A nanobody against acyl carrier protein

Let us begin with a phenylalanine. It sat on a helix of our target, acyl carrier protein, offering its greasy ring to the binder, a nanobody. Nearby lay a leucine and a methionine, and beyond them a stretch rich in acidic side chains. All the structures and binding outcomes that follow were computed, and none was measured.

Here is the target: MDELKQIFSSVTGMKVEDINDNISRDNNDDVWDSFAHLMLISEIEDKLKIKFTMEEVEGIRNFKQLNDIAAKKRG

And here is the starting nanobody: QVQLVESGGGLVRTGGSLRLSCAASGSLSGSRPEKWYRQAPGLQREWIATILPYGRVYYASSVEGRFTGSRENEETVYLYLNNLEPEDTAVYYCEVLDFDRRRSYWGQGTQVTVSS

Backbone model:
Amino acid sequence: MDELKQIFSSVTGMKVEDINDNISRDNNDDVWDSFAHLMLISEIEDKLKIKFTMEEVEGIRNFKQLNDIAAKKRG
Amino acid sequence: QVQLVESGGGLVRTGGSLRLSCAASGSLSGSRPEKWYRQAPGLQREWIATILPYGRVYYASSVEGRFTGSRENEETVYLYLNNLEPEDTAVYYCEVLDFDRRRSYWGQGTQVTVSS
């Protein structure tokens, strides 16, 4: 949980305290653009030892989805 | 400016293999995503693979199982094309995503031609 927010913060530059479920690629497209999204996926897979499917990579649009999917994959 | 050059294309028979790569002019810092596309005459450019900085690769269904992306190090990525078919004939392009600059760089393309 905190680890995911730390990864998100390091990639997007957003402060950890500002990260919440409403953060989305639509309302934060300056920092969570397509470049950041691919870096996020890569960092999360590496550091949390999980794998996203291509459908998940394409379908994640907000932090709630990212967190929920990552949590399910960690067990 | 960073310039990309694809290499490894050529003429092969059906069932053959090629190894493609992208080289950048000058040094690019850090790991970066690399994407591969292809375009056959008269068709739209088709995404075929994305190689992430830590080596994870995503493939289009049309090439999965036959093409393999491999990140050897921060600067060196190969795309292995195996079991090639005439339908794989296309110009193959790499795109490198520079996260720090928030821009992509494209190569000029390398021709792959698969004969029956």

Numbering runs sequentially along each chain. That phenylalanine was the target's F35, and the binder's third loop, CDR3, met it with L97, F99 and R102. From CDR1, the binder's P33 rested on the target's L38 and M39. CDR2 lay across the target's S42, E45 and D46, reaching as far as its M54, which also touched the binder's framework residue W47. Each variant was built on the best design so far and compared with it.

1. The binder was altered by Y54E in CDR2, with D98F and F99W in CDR3. Its predicted grip on the target was thereby loosened. The binder's Y54 had lain against the target's S42, E43 and D46, F99 had covered the target's V11, F35, A36 and M39, and D98 had only grazed F35. The variant could not be placed reliably. A glutamate facing two acids may have been repelled, or the larger rings crowded, but the edits could not be judged separately.

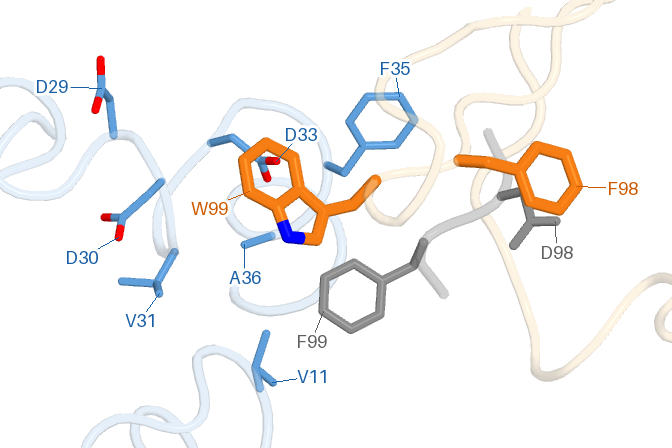
F99W and D98F, laid onto the earlier pose, with old side chains in gray, new ones in orange and target residues, including V11, F35 and A36, in blue. Here and below, any dashes link polar atoms that lie close in one sampled model; some don't hold up in repeat predictions, and the text doesn't count them.

2. As a result of Y58W in CDR2, predicted affinity held about level. The tyrosine had hydrogen-bonded to the target's E45 and F52 backbone while resting on its M54 and V57. Tryptophan kept V57 and reached the target's L38 and I41 instead, while the binder's L52 lost its packing. It looked like an even trade, and the tyrosine stayed.

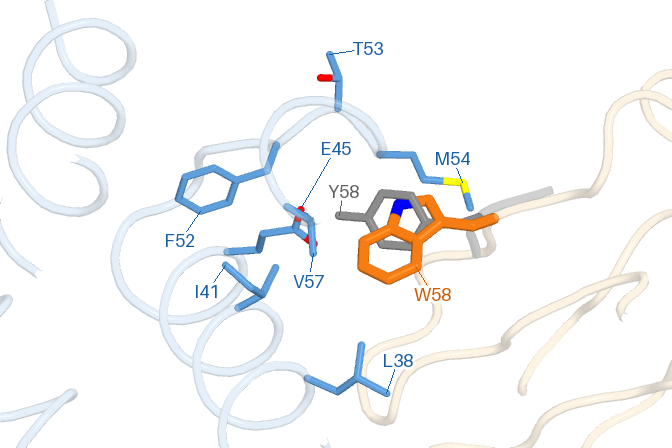
Y58W with the target's L38, I41, E45, M54 and V57.

3. Regarding the target, the R102T variant was predicted to be a worse binder than the best design so far. This CDR3 arginine had leaned on the target's D33 and F35 and formed a salt bridge with D33. Threonine has neither that reach nor that charge, but with no dependable pose, we could not see what actually mattered.

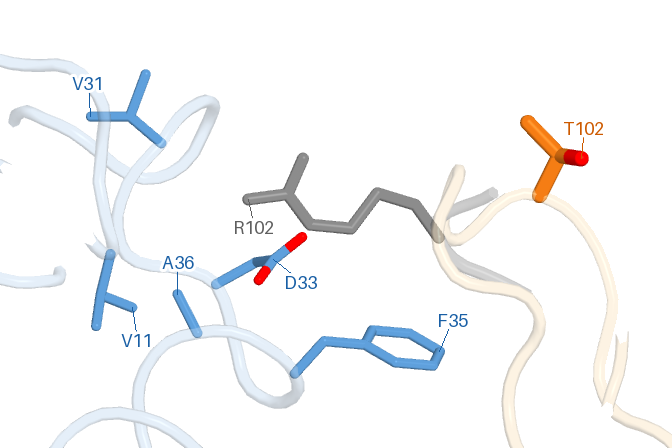
R102T, laid onto the earlier pose, near the target's D33 and F35.

4. With Y58F, recognition of the target was predicted to improve. Removing the hydroxyl cost both hydrogen bonds, yet the ring still lay on the target's M54 and V57, and the binder's R56 no longer sat close to the like charge of the target's K51. Perhaps those bonds had not repaid the cost of burying a polar group. Y58F was carried forward.

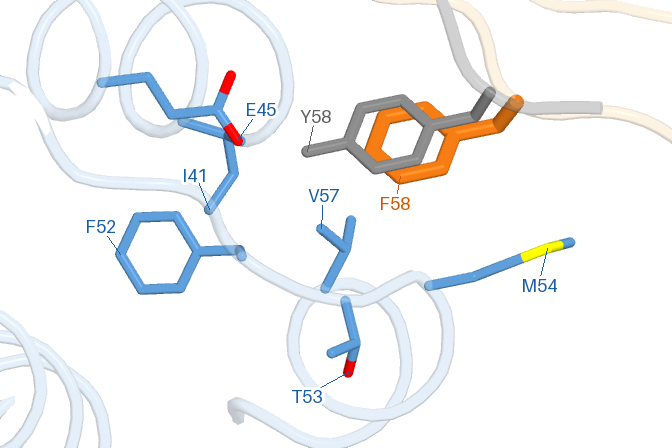
Y58F with the target's E45, F52, M54 and V57.

5. The binder was next altered by P33E in CDR1, with T50D and F58I in CDR2. Its modelled grip was greatly loosened, and no trustworthy pose emerged. The binder's P33 had touched the target's L38 and M39, its F58 had covered M54 and V57, and its T50 had had no lasting partner. Bringing two acids toward a greasy, acidic surface while removing a ring offered several possible causes.

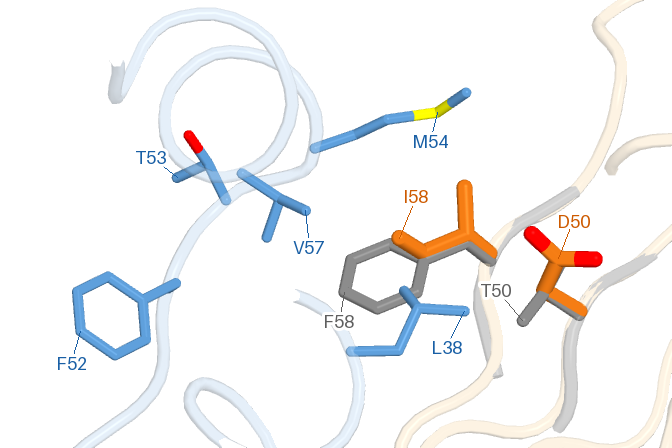
F58I and T50D, laid onto the earlier pose, near the target's L38, M54 and V57.

6. As a result of F99Y in CDR3, computed affinity decreased. The phenylalanine had touched the target's V11, F35, A36 and M39, whereas tyrosine kept only F35 and A36. This nonpolar patch apparently had no comfortable place for a hydroxyl, so F99 stayed.

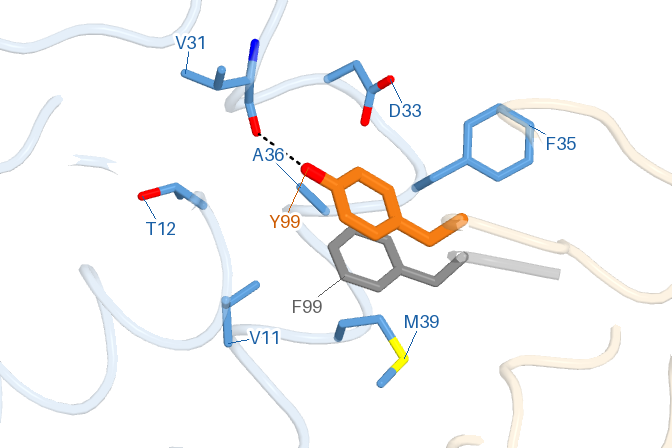
F99Y with the target's V11, F35, A36 and M39.

7. The variant carrying L97W, F99E and R103A, all in CDR3, was predicted to be a far worse binder. The binder's L97 and F99 had both pressed on the target's F35, which R103 had merely brushed. No credible pose remained. Burying a glutamate in that oily patch would be costly, although the bulky tryptophan or the lost arginine could also have contributed.

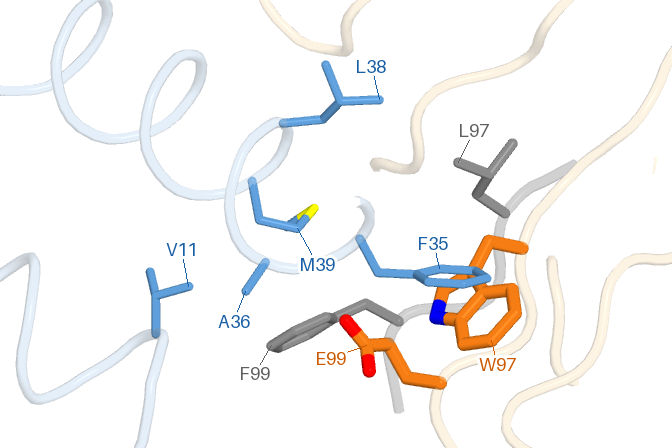
F99E and L97W, laid onto the earlier pose, near the target's F35, L38 and M39.

8. With F58L in CDR2, recognition was expected to deteriorate. Where the ring had covered the target's M54 and V57, leucine only just reached V57, and the binder's L52 slipped off the target's S42. Being hydrophobic was seemingly not enough here, and the patch appeared to need the breadth of a ring. F58 stayed.

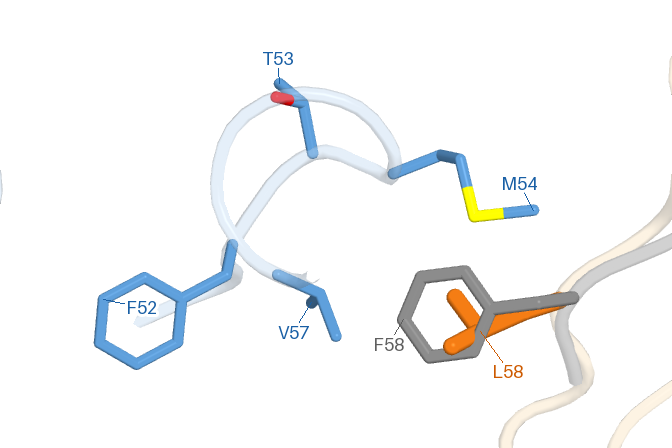
F58L with the target's M54 and V57.

9. The binder was altered by Y54M in CDR2, with F99V and S104L in CDR3, and its predicted grip was sharply loosened. Two rings went at once, one from the target's S42, E43 and D46, the other from the patch around its F35, which the binder's S104 had skimmed. Valine may have been too short for that patch, but the variant had no reliable pose to check this against.

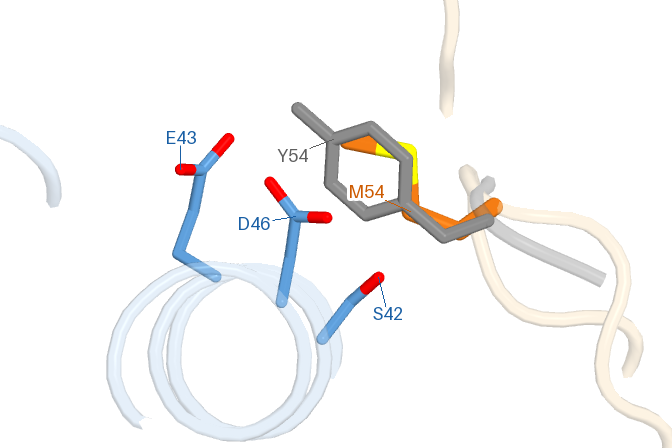
Y54M with the target's S42, E43 and D46.

10. As a result of P33A in CDR1 and F99L in CDR3, predicted affinity increased. The alanine hardly touched the target's L38, where proline had rested on both L38 and M39. The leucine kept the target's F35 and M39 but gave up V11 and A36, and the binder's F58 gained the target's T53. Smaller side chains may have let the surfaces settle together, though the contacts did not really explain the gain. Both edits were carried forward, sharing the credit.

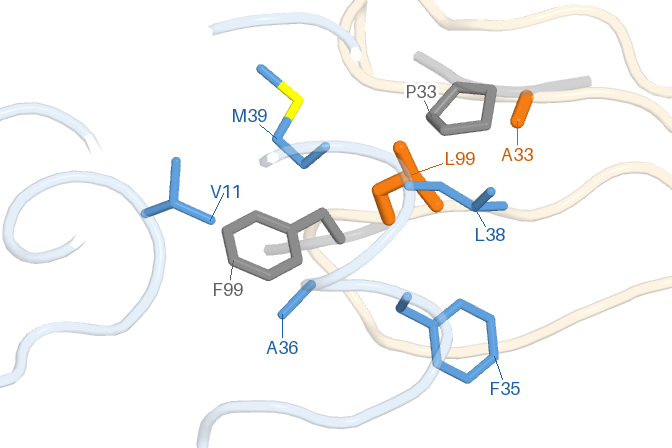
F99L and P33A with the target's F35, L38 and M39.

11. The R56K variant, edited in CDR2, was modelled as a far worse binder than the best design so far. By now the arginine formed a salt bridge with the target's E45, hydrogen-bonded to its F52 backbone and lay against E45 and K51. Lysine kept both polar links but lost K51, while the binder's R102 gained a hydrogen bond to the target's V31 backbone. Such modest shifts hardly explained so large a drop. Possibly arginine's flat, many-pronged tip fitted in a way that an amine could not.

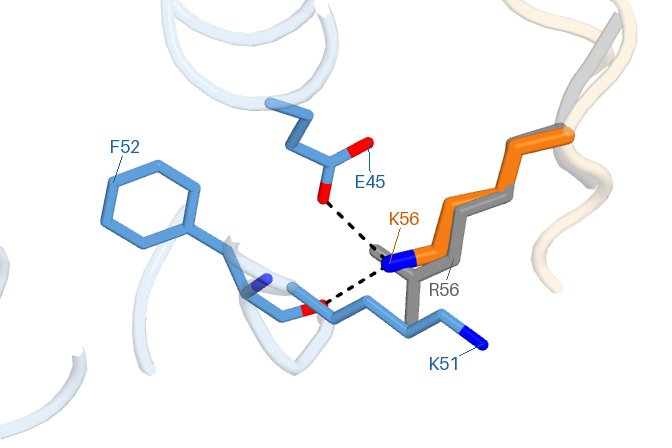
R56K with the target's E45, K51 and F52.

12. With R101N in CDR3, recognition was predicted to continue essentially unaltered. Neither arginine nor asparagine made a persistent contact with the target, so there was presumably little to gain or lose. The edit was not kept.

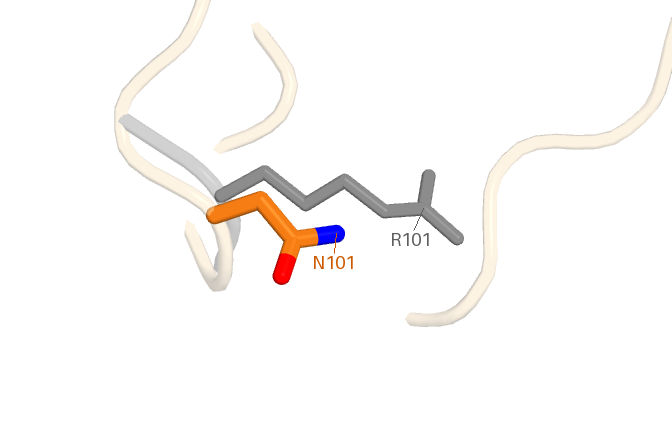
R101N, with no target residue close enough to be drawn.

13. The binder was altered by Y54L in CDR2, with D100R and R101N in CDR3. Its predicted grip was thereby tightened. Leucine gave up the tyrosine's packing and hydrogen bonds at the target's S42 and E43, keeping only D46. The new R100 reached the target's M39, where aspartate had had no steady partner, and the binder's L99 gained the target's L38. N101 again stayed out of contact, and that edit alone had been neutral. The gain therefore probably involved the other two, but could not be divided between them. All three were carried forward.

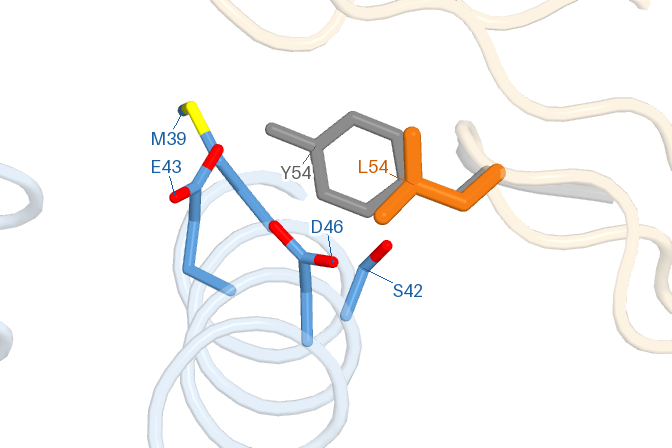
Y54L with the target's S42, E43 and D46.

14. As a result of R102S in CDR3, computed affinity increased. The arginine's salt bridge to the target's D33 and its hydrogen bond to the V31 backbone disappeared. Serine instead hydrogen-bonded to D33 and still touched F35, while the binder's S31 gained the target's M39. Why had threonine fared differently? Its extra methyl group might have interfered, but it had also been tried before the surrounding loop changed. R102S was carried forward.

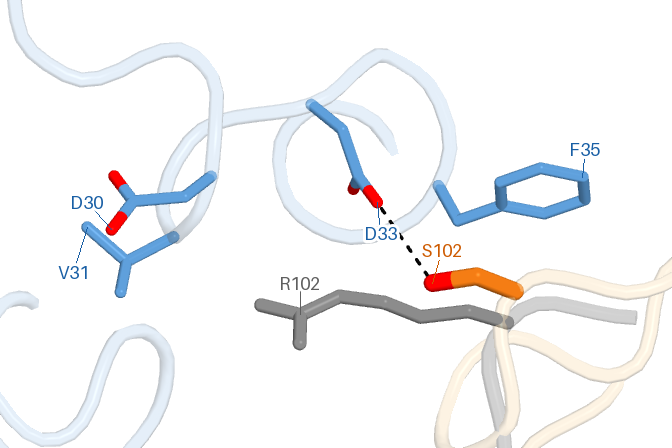
R102S with the target's V31, D33 and F35.

15. The variant with L54V in CDR2 and S102H and S104D in CDR3 was predicted to be a much worse binder. Valine scarcely reached the target's S42 and D46, and the binder's L52 lost the target's L38. Histidine kept the hydrogen bond to the target's D33 and the contact with F35, and aspartate, like serine before it, touched F35. Thinner packing, or a charge against that ring, may have hurt, but neither was tested alone.

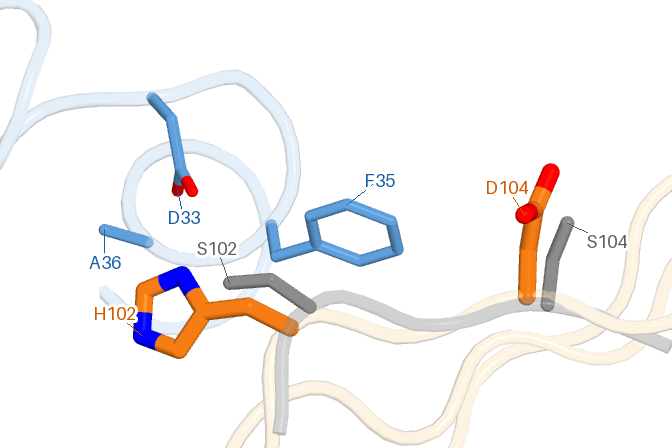
S102H and S104D with the target's D33, F35 and A36.

16. With L54K in CDR2, recognition was expected to remain about the same. Lysine lay against the target's D46, as leucine had, and added a salt bridge to it. Water competes well for exposed charges, which may be why the new pair brought no clear benefit. Leucine stayed.

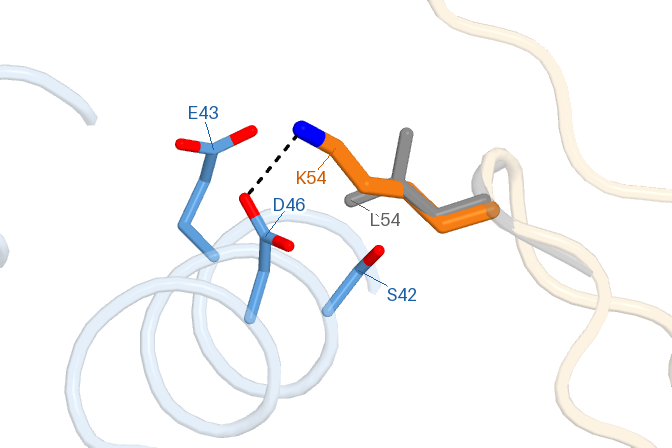
L54K with the target's S42, E43 and D46.

17. The binder was altered by R56E in CDR2, and its modelled grip was severely loosened. The arginine had paired with the target's E45 and donated a hydrogen bond to its F52 backbone. A glutamate side chain could do neither and would probably repel E45. The variant found no convincing pose.

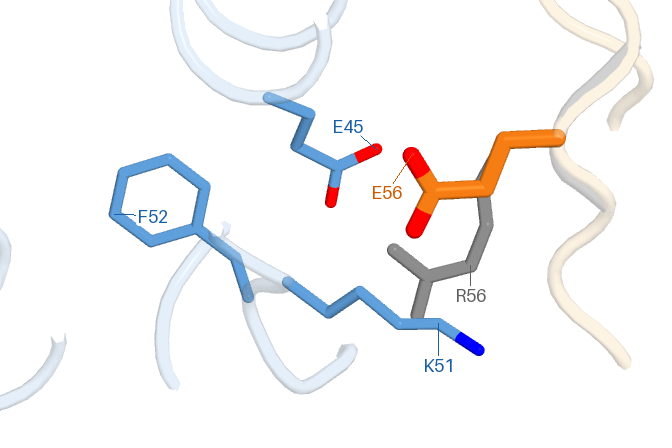
R56E, laid onto the earlier pose, near the target's E45, K51 and F52.

18. As a result of R56Y, predicted affinity fell steeply, and the pose was again uncertain. Tyrosine offered bulk and a hydroxyl, but no positive charge for the target's E45. Its rigid ring presumably could not follow the arginine's path along the target's K51 to the F52 backbone.

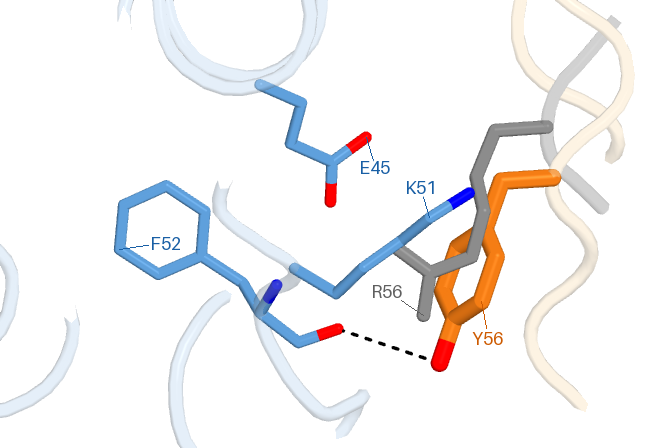
R56Y with the target's E45, K51 and F52.

19. The variant combining S31D in CDR1, R56S in CDR2 and R103L in CDR3 was predicted to be a worse binder. The new D31 still touched the target's M39, and L103, like the arginine, only brushed F35. S56 hydrogen-bonded to the target's E45, but the salt bridge and the links to K51 and F52 were gone. Elsewhere the binder's L52 gained the target's I41, and its S104 lost F35. Losing R56 was the likeliest cause, though it was not isolated, and the edits were dropped.

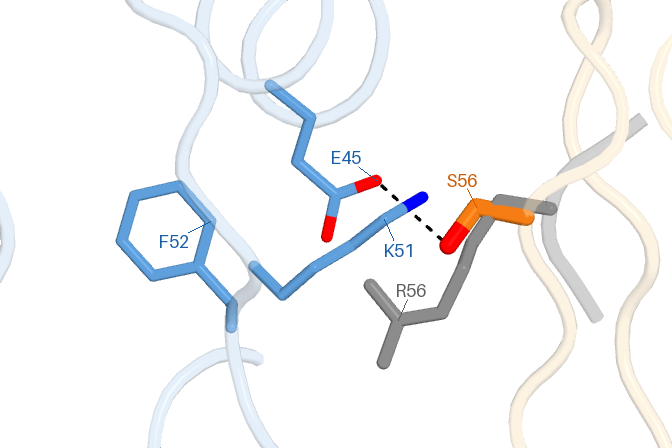
R56S with the target's E45, K51 and F52.

The best design overall was therefore variant 14, carrying P33A, Y54L, Y58F, F99L, D100R, R101N and R102S. It was predicted to bind far better than the starting nanobody, with a confidently modelled interface.

Here is its sequence: QVQLVESGGGLVRTGGSLRLSCAASGSLSGSRAEKWYRQAPGLQREWIATILPLGRVFYASSVEGRFTGSRENEETVYLYLNNLEPEDTAVYYCEVLDLRNSRSYWGQGTQVTVSS

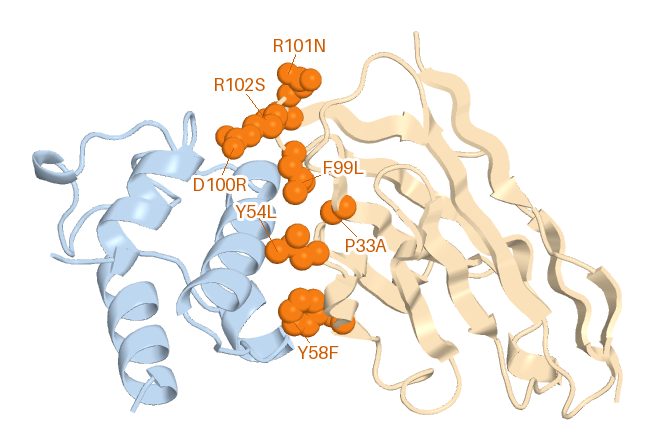
The whole final complex, with the target in pale blue, the binder in pale orange and the side chains that differ from the start as orange spheres.

So what did this target want from a binder? The predictions favored nonpolar cover for its F35, L38 and M39, supplied by the binder's L52, L97 and L99, with S31, R100 and S104 also touching that patch. At binder position 99, phenylalanine and leucine both served, while an added hydroxyl was unfavorable. At binder position 102, a small serine hydrogen-bonding to the target's D33 was preferred to arginine in the remodelled loop.

In CDR2, the predictions favored arginine at position 56, linking the target's E45 to its F52 backbone, and even lysine was no substitute. Position 58 called for an aromatic ring, ideally phenylalanine, over the target's M54 and V57, with the binder's W47 alongside. Binder position 54 accepted leucine or lysine about equally.

The changes to avoid were replacing R56, shrinking the ring at position 58 and, more tentatively, adding acids at the interface, since every variant that did so fared worse, though most carried other edits too. Above all, in these predictions an extra hydrogen bond or salt bridge was no guarantee of a better design.